User: How does a binder grip a surface where exposed tryptophans, leucine and methionine lie among many charged side chains, most of them acidic? The target is a START-like domain-containing protein from Bacteroidales, and the binder is a 64-residue helical miniprotein.

Target sequence: MNKEKYIIEYSLNNVSPSVLWTYVGTVNGLADWFADTVTADGKEYTFFWNKMPQTAHQIGYRSGVFIRFRWDEEDVDTKSYFEFRINVIELTGDVILEITDYAYPDEKRDSIDLWNRQISSLRQRLGA

Starting binder: RGQLLRFAAFYLSALRNGILTAEQVIAKYEAYLDGFVRRNPDGREEAAELMAFFRRQVAEILAQ

Computed backbone of the complex, before any changes:
Amino acid sequence: MNKEKYIIEYSLNNVSPSVLWTYVGTVNGLADWFADTVTADGKEYTFFWNKMPQTAHQIGYRSGVFIRFRWDEEDVDTKSYFEFRINVIELTGDVILEITDYAYPDEKRDSIDLWNRQISSLRQRLGA
Amino acid sequence: RGQLLRFAAFYLSALRNGILTAEQVIAKYEAYLDGFVRRNPDGREEAAELMAFFRRQVAEILAQ
């Protein structure tokens, strides 16, 4: 059974795109909502939950637009990744955080619930 | 195994915030780890260690 790609869009009204980028595109910003602690050495990122490390490699980046990661050694035969991407809707000025991820079908619901939980924390940090 | 600890943190947060009971978070994380082991049999010992760690964390939260 292969992982399936899925995309979640979160509308973050009244949020500056540049401020949002500081939370999703930087080590210090990610440590405020995504993980307990984050360190990076070049493109090699280490995320800590409960003081235990999980490593990922940055595989794509455009400042202010998107950052893409692949978990190290997770299903080495897959092309899985996760990505944070900022879109601004020109007509309304709405700022959309687009998250791309991969999950097995029987884990997808829990994966989405986890993103919703983490994004709720991000909203609190942003005052949105 | 990139997300094992992230899911543990998720379920511990759900317990801490009163969203799920201790029985519910234990059942959820056990099911997640069972799926991981089915796909990665070599990870059986790691999954057992993580489950033991998870149960200790649950007990610590309940003792508060």

Expert: It has to cover nonpolar surface while leaving nearby charges either paired or open to water. Every structure and outcome here is computed, so the comparisons reflect predictions and not measured affinities. Each round makes a substitution in the parent, meaning the best binder so far.

User: In the binder's first helix, L12 only grazes target N50. Does L12V weaken binding?

Expert: No, predicted binding looks unaffected. V12 makes no lasting contact with the target, which suggests that leucine's light touch contributes little. The starting design remains the parent.

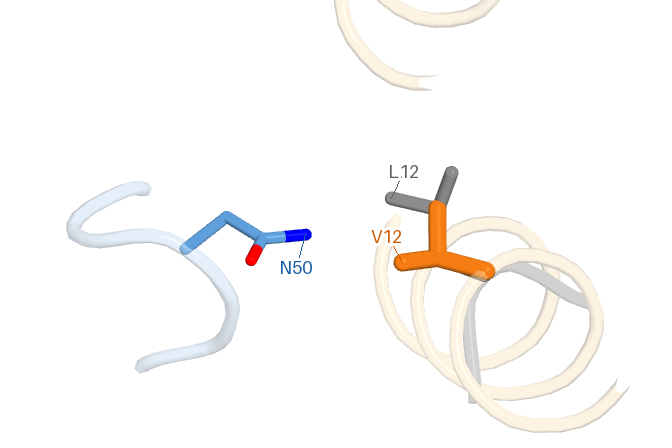
L12V near target N50, with the old side chain in gray, the new one in orange and target residues in blue. These views use one predicted model apiece and draw its polar contacts as dashes; the description keeps to bonds found in a majority of the models.

User: R6, in the same helix, lies against target F34, W49, L114 and W115 and hydrogen-bonds to Q118. Is the R6N variant a stronger or weaker binder than the parent?

Expert: Weaker, by prediction. The variant cannot be placed reliably on the target, so its contacts are unknown. Asparagine is probably too short to span the aromatic cluster and reach target Q118 as arginine does. R6 stays.

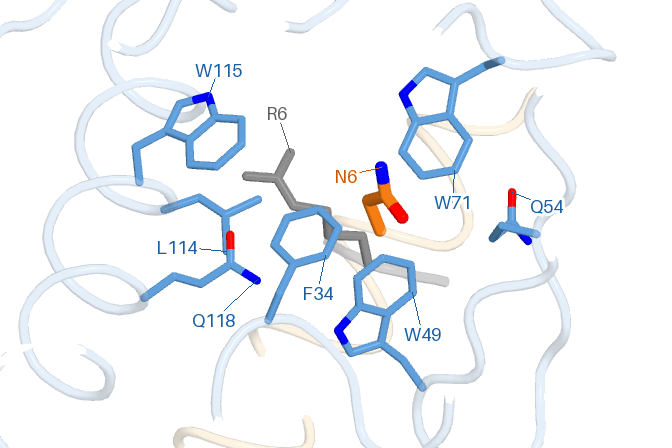
R6N with target F34, W49, L114, W115 and Q118.

User: L5, early in the first helix, rests on target M52. Indicate whether L5H raises, lowers, or preserves binding.

Expert: It raises predicted binding greatly. H5 keeps the contact with target M52, adds one with Q54, and hydrogen-bonds to Q54 through its backbone. Binder L4 also gains a backbone hydrogen bond to that glutamine, and binder R1 forms a salt bridge with target E74. A flat, polar ring may suit this partly polar strand better than leucine, helping the binder's N-terminus settle. L5H is carried forward.

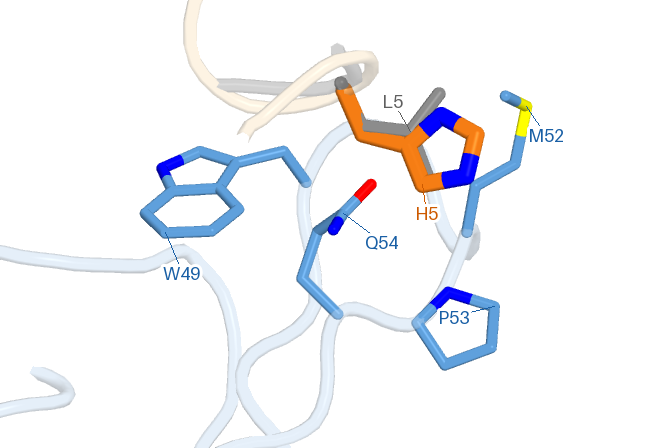
L5H beside target W49, M52, P53 and Q54.

User: G2, in the opening loop, makes a backbone hydrogen bond to target Q54. Assess whether G2S damages binding.

Expert: It does; modelled binding suffers. S2 keeps that bond and binder I19 gains contact with target R117, but binder L4 loses its bond to target Q54. Glycine's flexibility may help the loop fit here, and the parent keeps it.

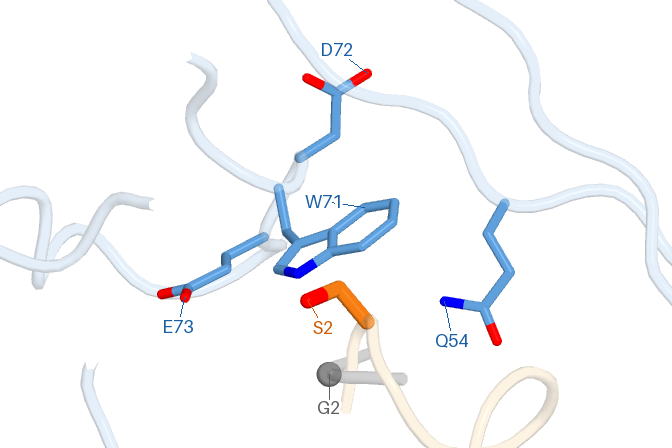
G2S near target Q54, W71, D72 and E73.

User: L4, at the start of the first helix, bonds to target Q54 through its backbone. Determine whether the L4P variant retains, exceeds, or falls short of the parent's binding.

Expert: It exceeds it by a wide predicted margin. Yet P4 only brushes target Q54, and binder R1 trades its salt bridge with target E74 for contact with E73. These contacts do not explain so large a gain. Proline often suits a helix's first turn, so it may hold the backbone in a useful shape. L4P joins L5H in the parent.

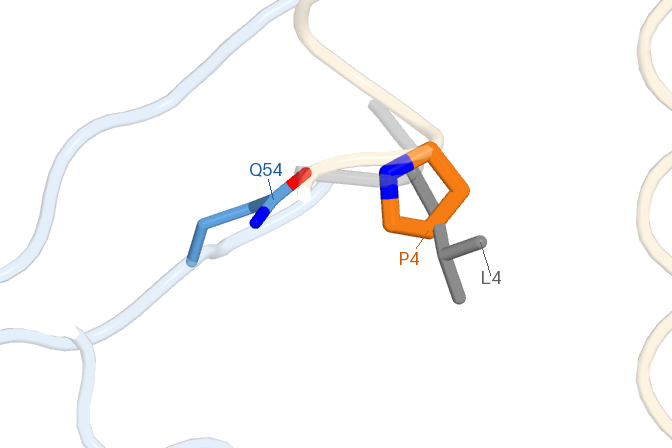
L4P beside target Q54.

User: Farther along that helix, A14 hardly reaches target R117. Does the binder bind better with A14L?

Expert: Yes, it is predicted to bind better. L14 lies against target R117, probably because the longer side chain can reach the hydrocarbon stem of the arginine. Even a charged residue offers nonpolar surface. The parent now carries L4P/L5H/A14L.

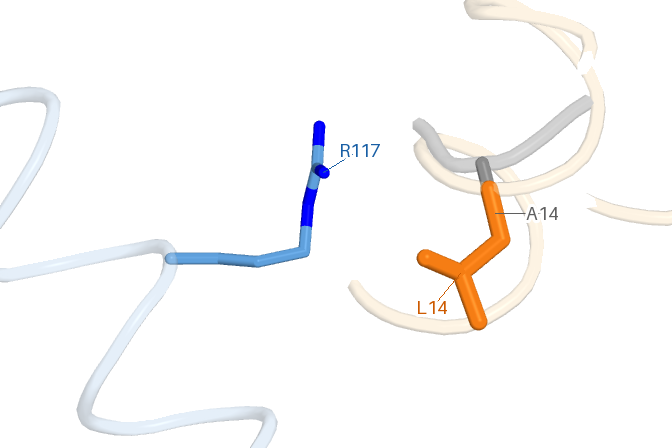
A14L beside target R117.

User: Q3, in the opening loop, sits against target W71. Does Q3S weaken binding?

Expert: No, computed binding looks much the same. S3 still meets target W71. Binder P4 gains contact with target Q54, while binder R6 loses the backbone hydrogen bond it makes to Q54 in the parent. A small polar residue seems sufficient, but with no clear gain, Q3 stays.

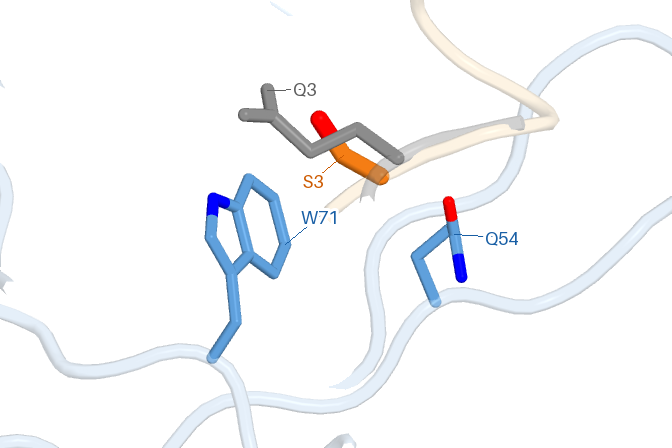
Q3S with target Q54 and W71.

User: In the second helix, R39 touches target Y104 and forms salt bridges with D106 and E107. Is the R39K variant stronger or weaker than the parent?

Expert: Neither; it is predicted to be about on par. K39 keeps the tyrosine contact and the same salt bridges, so a positive charge on a long side chain appears to be enough for this acidic patch. The parent is unchanged.

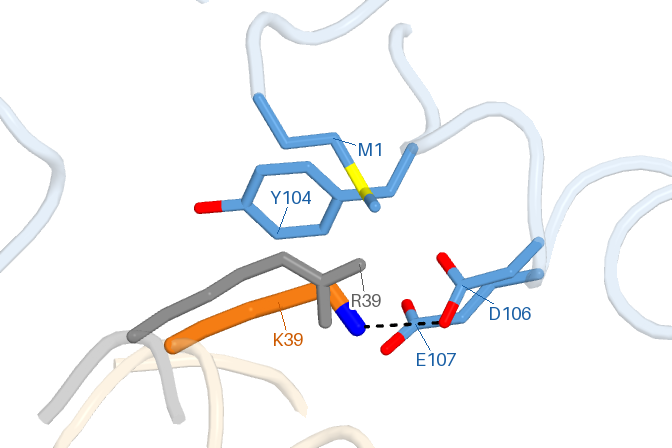
R39K with target Y104, D106 and E107.

User: F10, in the first helix, covers D113, L114 and R117 on the target's helix. Indicate whether F10Y raises, lowers, or preserves binding.

Expert: It preserves predicted binding. Y10 covers the same residues, suggesting that the ring does the work and the added hydroxyl is simply tolerated. F10 stays.

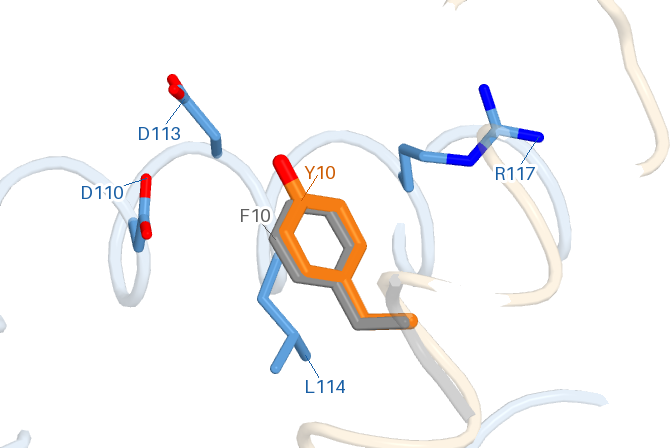
F10Y with target D110, D113, L114 and R117.

User: Its neighbor Y11 leans on target D110 and hydrogen-bonds to it. Assess whether Y11R damages binding.

Expert: It does; binding is expected to suffer. R11 forms a salt bridge with target E107 instead, and the binder sits in a different pose. Tyrosine may help set the original arrangement, and a new charge pair apparently does not make up for losing it. Y11 stays.

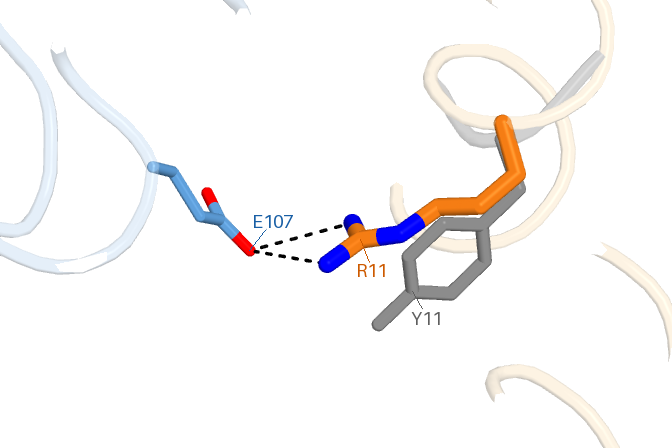
Y11R near target E107, with the old binder laid onto the new pose.

User: F7, also in the first helix, lies across target D110, S111 and L114. Determine whether the F7Q variant retains, exceeds, or falls short of the parent's binding.

Expert: It retains it in the predictions, although the pose shifts. Q7 hydrogen-bonds to target E107. Binder Q3 moves from target W71 to E73, and binder R1 loses its hold on that glutamate. Binder R6 and A9 gain contact with target W71 and Q54, respectively. The new contacts plausibly offset the missing ring. The parent keeps F7.

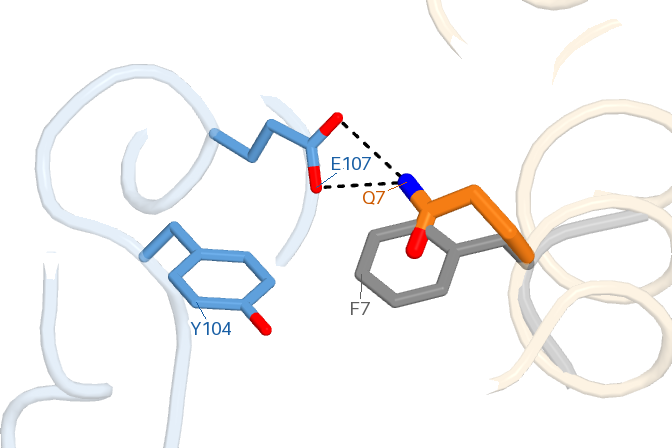
F7Q near target Y104 and E107, with the old binder laid onto the new pose.

User: Back in the opening loop, the parent's Q3 rests on target W71. Does the binder bind better with Q3M?

Expert: No, predicted binding is worse. M3 still touches target W71, but binder R1 no longer lies against target E73, binder R6 loses its backbone bond to target Q54, and binder F53 leaves target N50. Serine also loses the R6 bond without penalty, so that alone is an unlikely cause. This loop position may prefer a polar side chain, and Q3 stays.

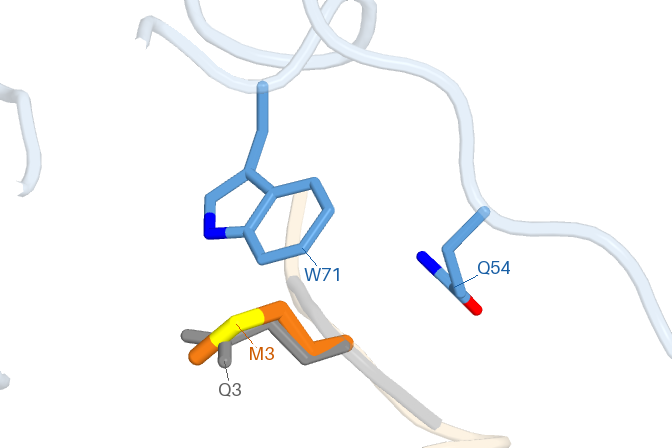
Q3M with target Q54 and W71.

User: R1, at the binder's tip, lies against target E73, and their backbones share a hydrogen bond. Does R1K weaken binding?

Expert: No, modelled binding looks unaffected. K1 gives up the packing but keeps the backbone bond, which does not require an arginine side chain. The lost contact seems to matter little. The parent retains R1.

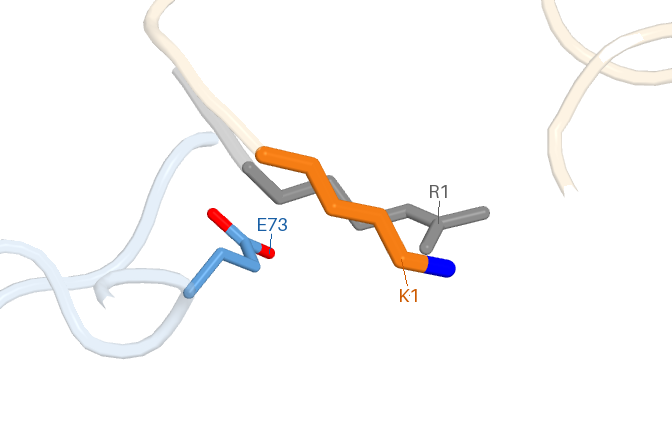
R1K beside target E73.

User: Consider F7 again, resting on target D110, S111 and L114. Is the F7I variant a stronger or weaker binder than the parent?

Expert: Weaker, as computed. I7 only skims target L114, binder R6 loses its backbone bond to target Q54, and binder Y11 no longer presses on target D110. Isoleucine seems to offer neither phenylalanine's broad face nor glutamine's compensating hydrogen bond, so being hydrophobic is probably not enough here. F7 stays.

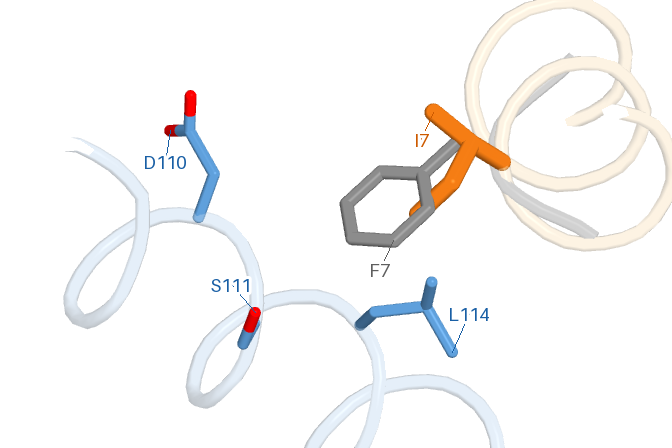
F7I with target D110, S111 and L114.

User: In the current parent, R6 contacts target F34, W49, L114 and W115, hydrogen-bonds to Q118, and bonds to Q54 through its backbone. Indicate whether R6A raises, lowers, or preserves binding.

Expert: It lowers predicted binding sharply. A6 keeps only the contact with target W49 and the backbone bond to Q54, and binder Y11 loses its packing against target D110. As with asparagine, a short side chain probably leaves much of the aromatic cluster uncovered. R6 is kept.

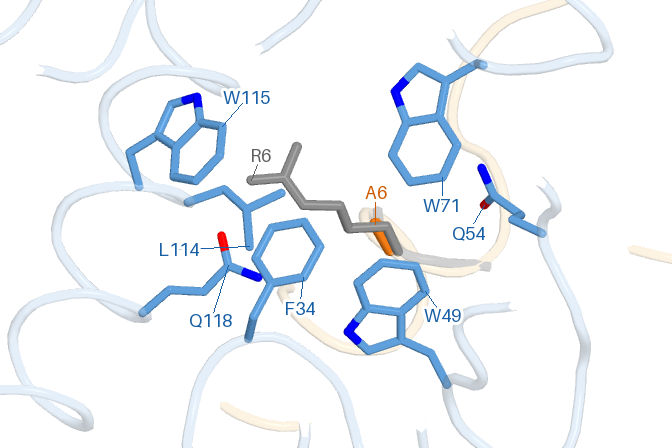
R6A with target F34, W49, Q54, L114, W115 and Q118.

User: I19, in the loop after the first helix, makes only glancing contact with target R117. Assess whether I19Y damages binding.

Expert: It doesn't; predicted binding is stable. Y19 touches target R117 just as lightly, so this position is likely too peripheral for a larger ring to help. I19 stays.

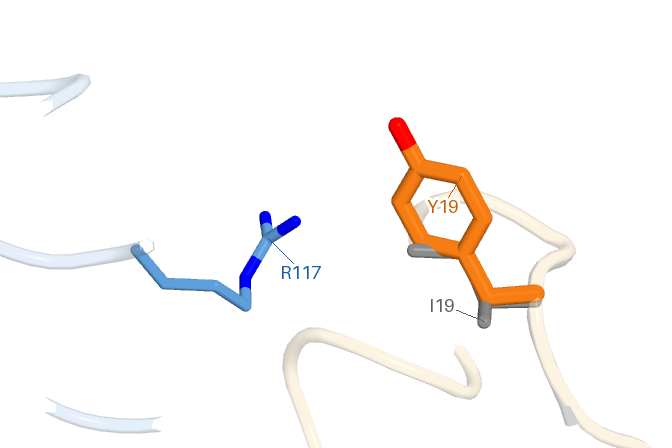
I19Y near target R117.

User: Which design ranks best overall?

Expert: The L4P/L5H/A14L variant, which is predicted to bind far better than the start and has a confidently modelled interface.

Its sequence: RGQPHRFAAFYLSLLRNGILTAEQVIAKYEAYLDGFVRRNPDGREEAAELMAFFRRQVAEILAQ

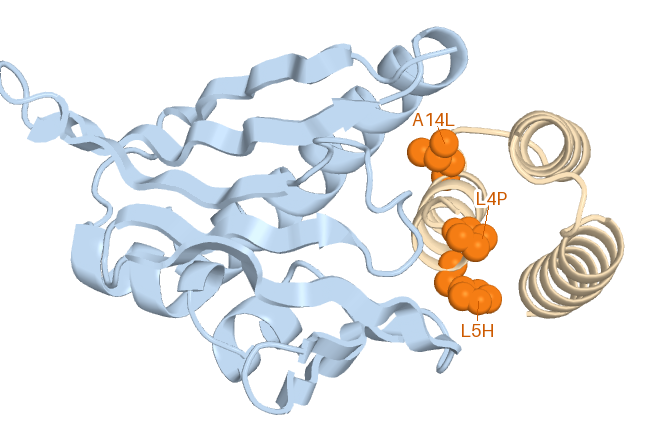
The whole final complex, with the target in pale blue, the binder in pale orange and the side chains of L4P/L5H/A14L as orange spheres.

User: What does this target want from a binder?

Expert: The predictions favor an interface built on the binder's first helix, with R6 stretched across target F34, W49, L114 and W115 and bonded to Q118. Along the target's helix, they favor an aromatic ring at binder position 10, tyrosine at 11 to meet target D110, and leucine at 14 against target R117. Position 7 suits phenylalanine, or glutamine with a shifted pose.

Near the binder's N-terminus, they favor glycine at 2, a polar residue at 3, proline at 4, and histidine at 5 against target M52 and Q54. Arginine and lysine serve about equally at 1, and also at 39, opposite target D106 and E107. Binder K28 and R38 pair with target D110 and D106, respectively, though no round tests them. The substitutions at the peripheral positions 12 and 19 make little difference.

The predictions disfavor short side chains at binder position 6, serine at 2, methionine at 3 and isoleucine at 7. They also disfavor arginine at 11, even though it finds an acidic partner on the target.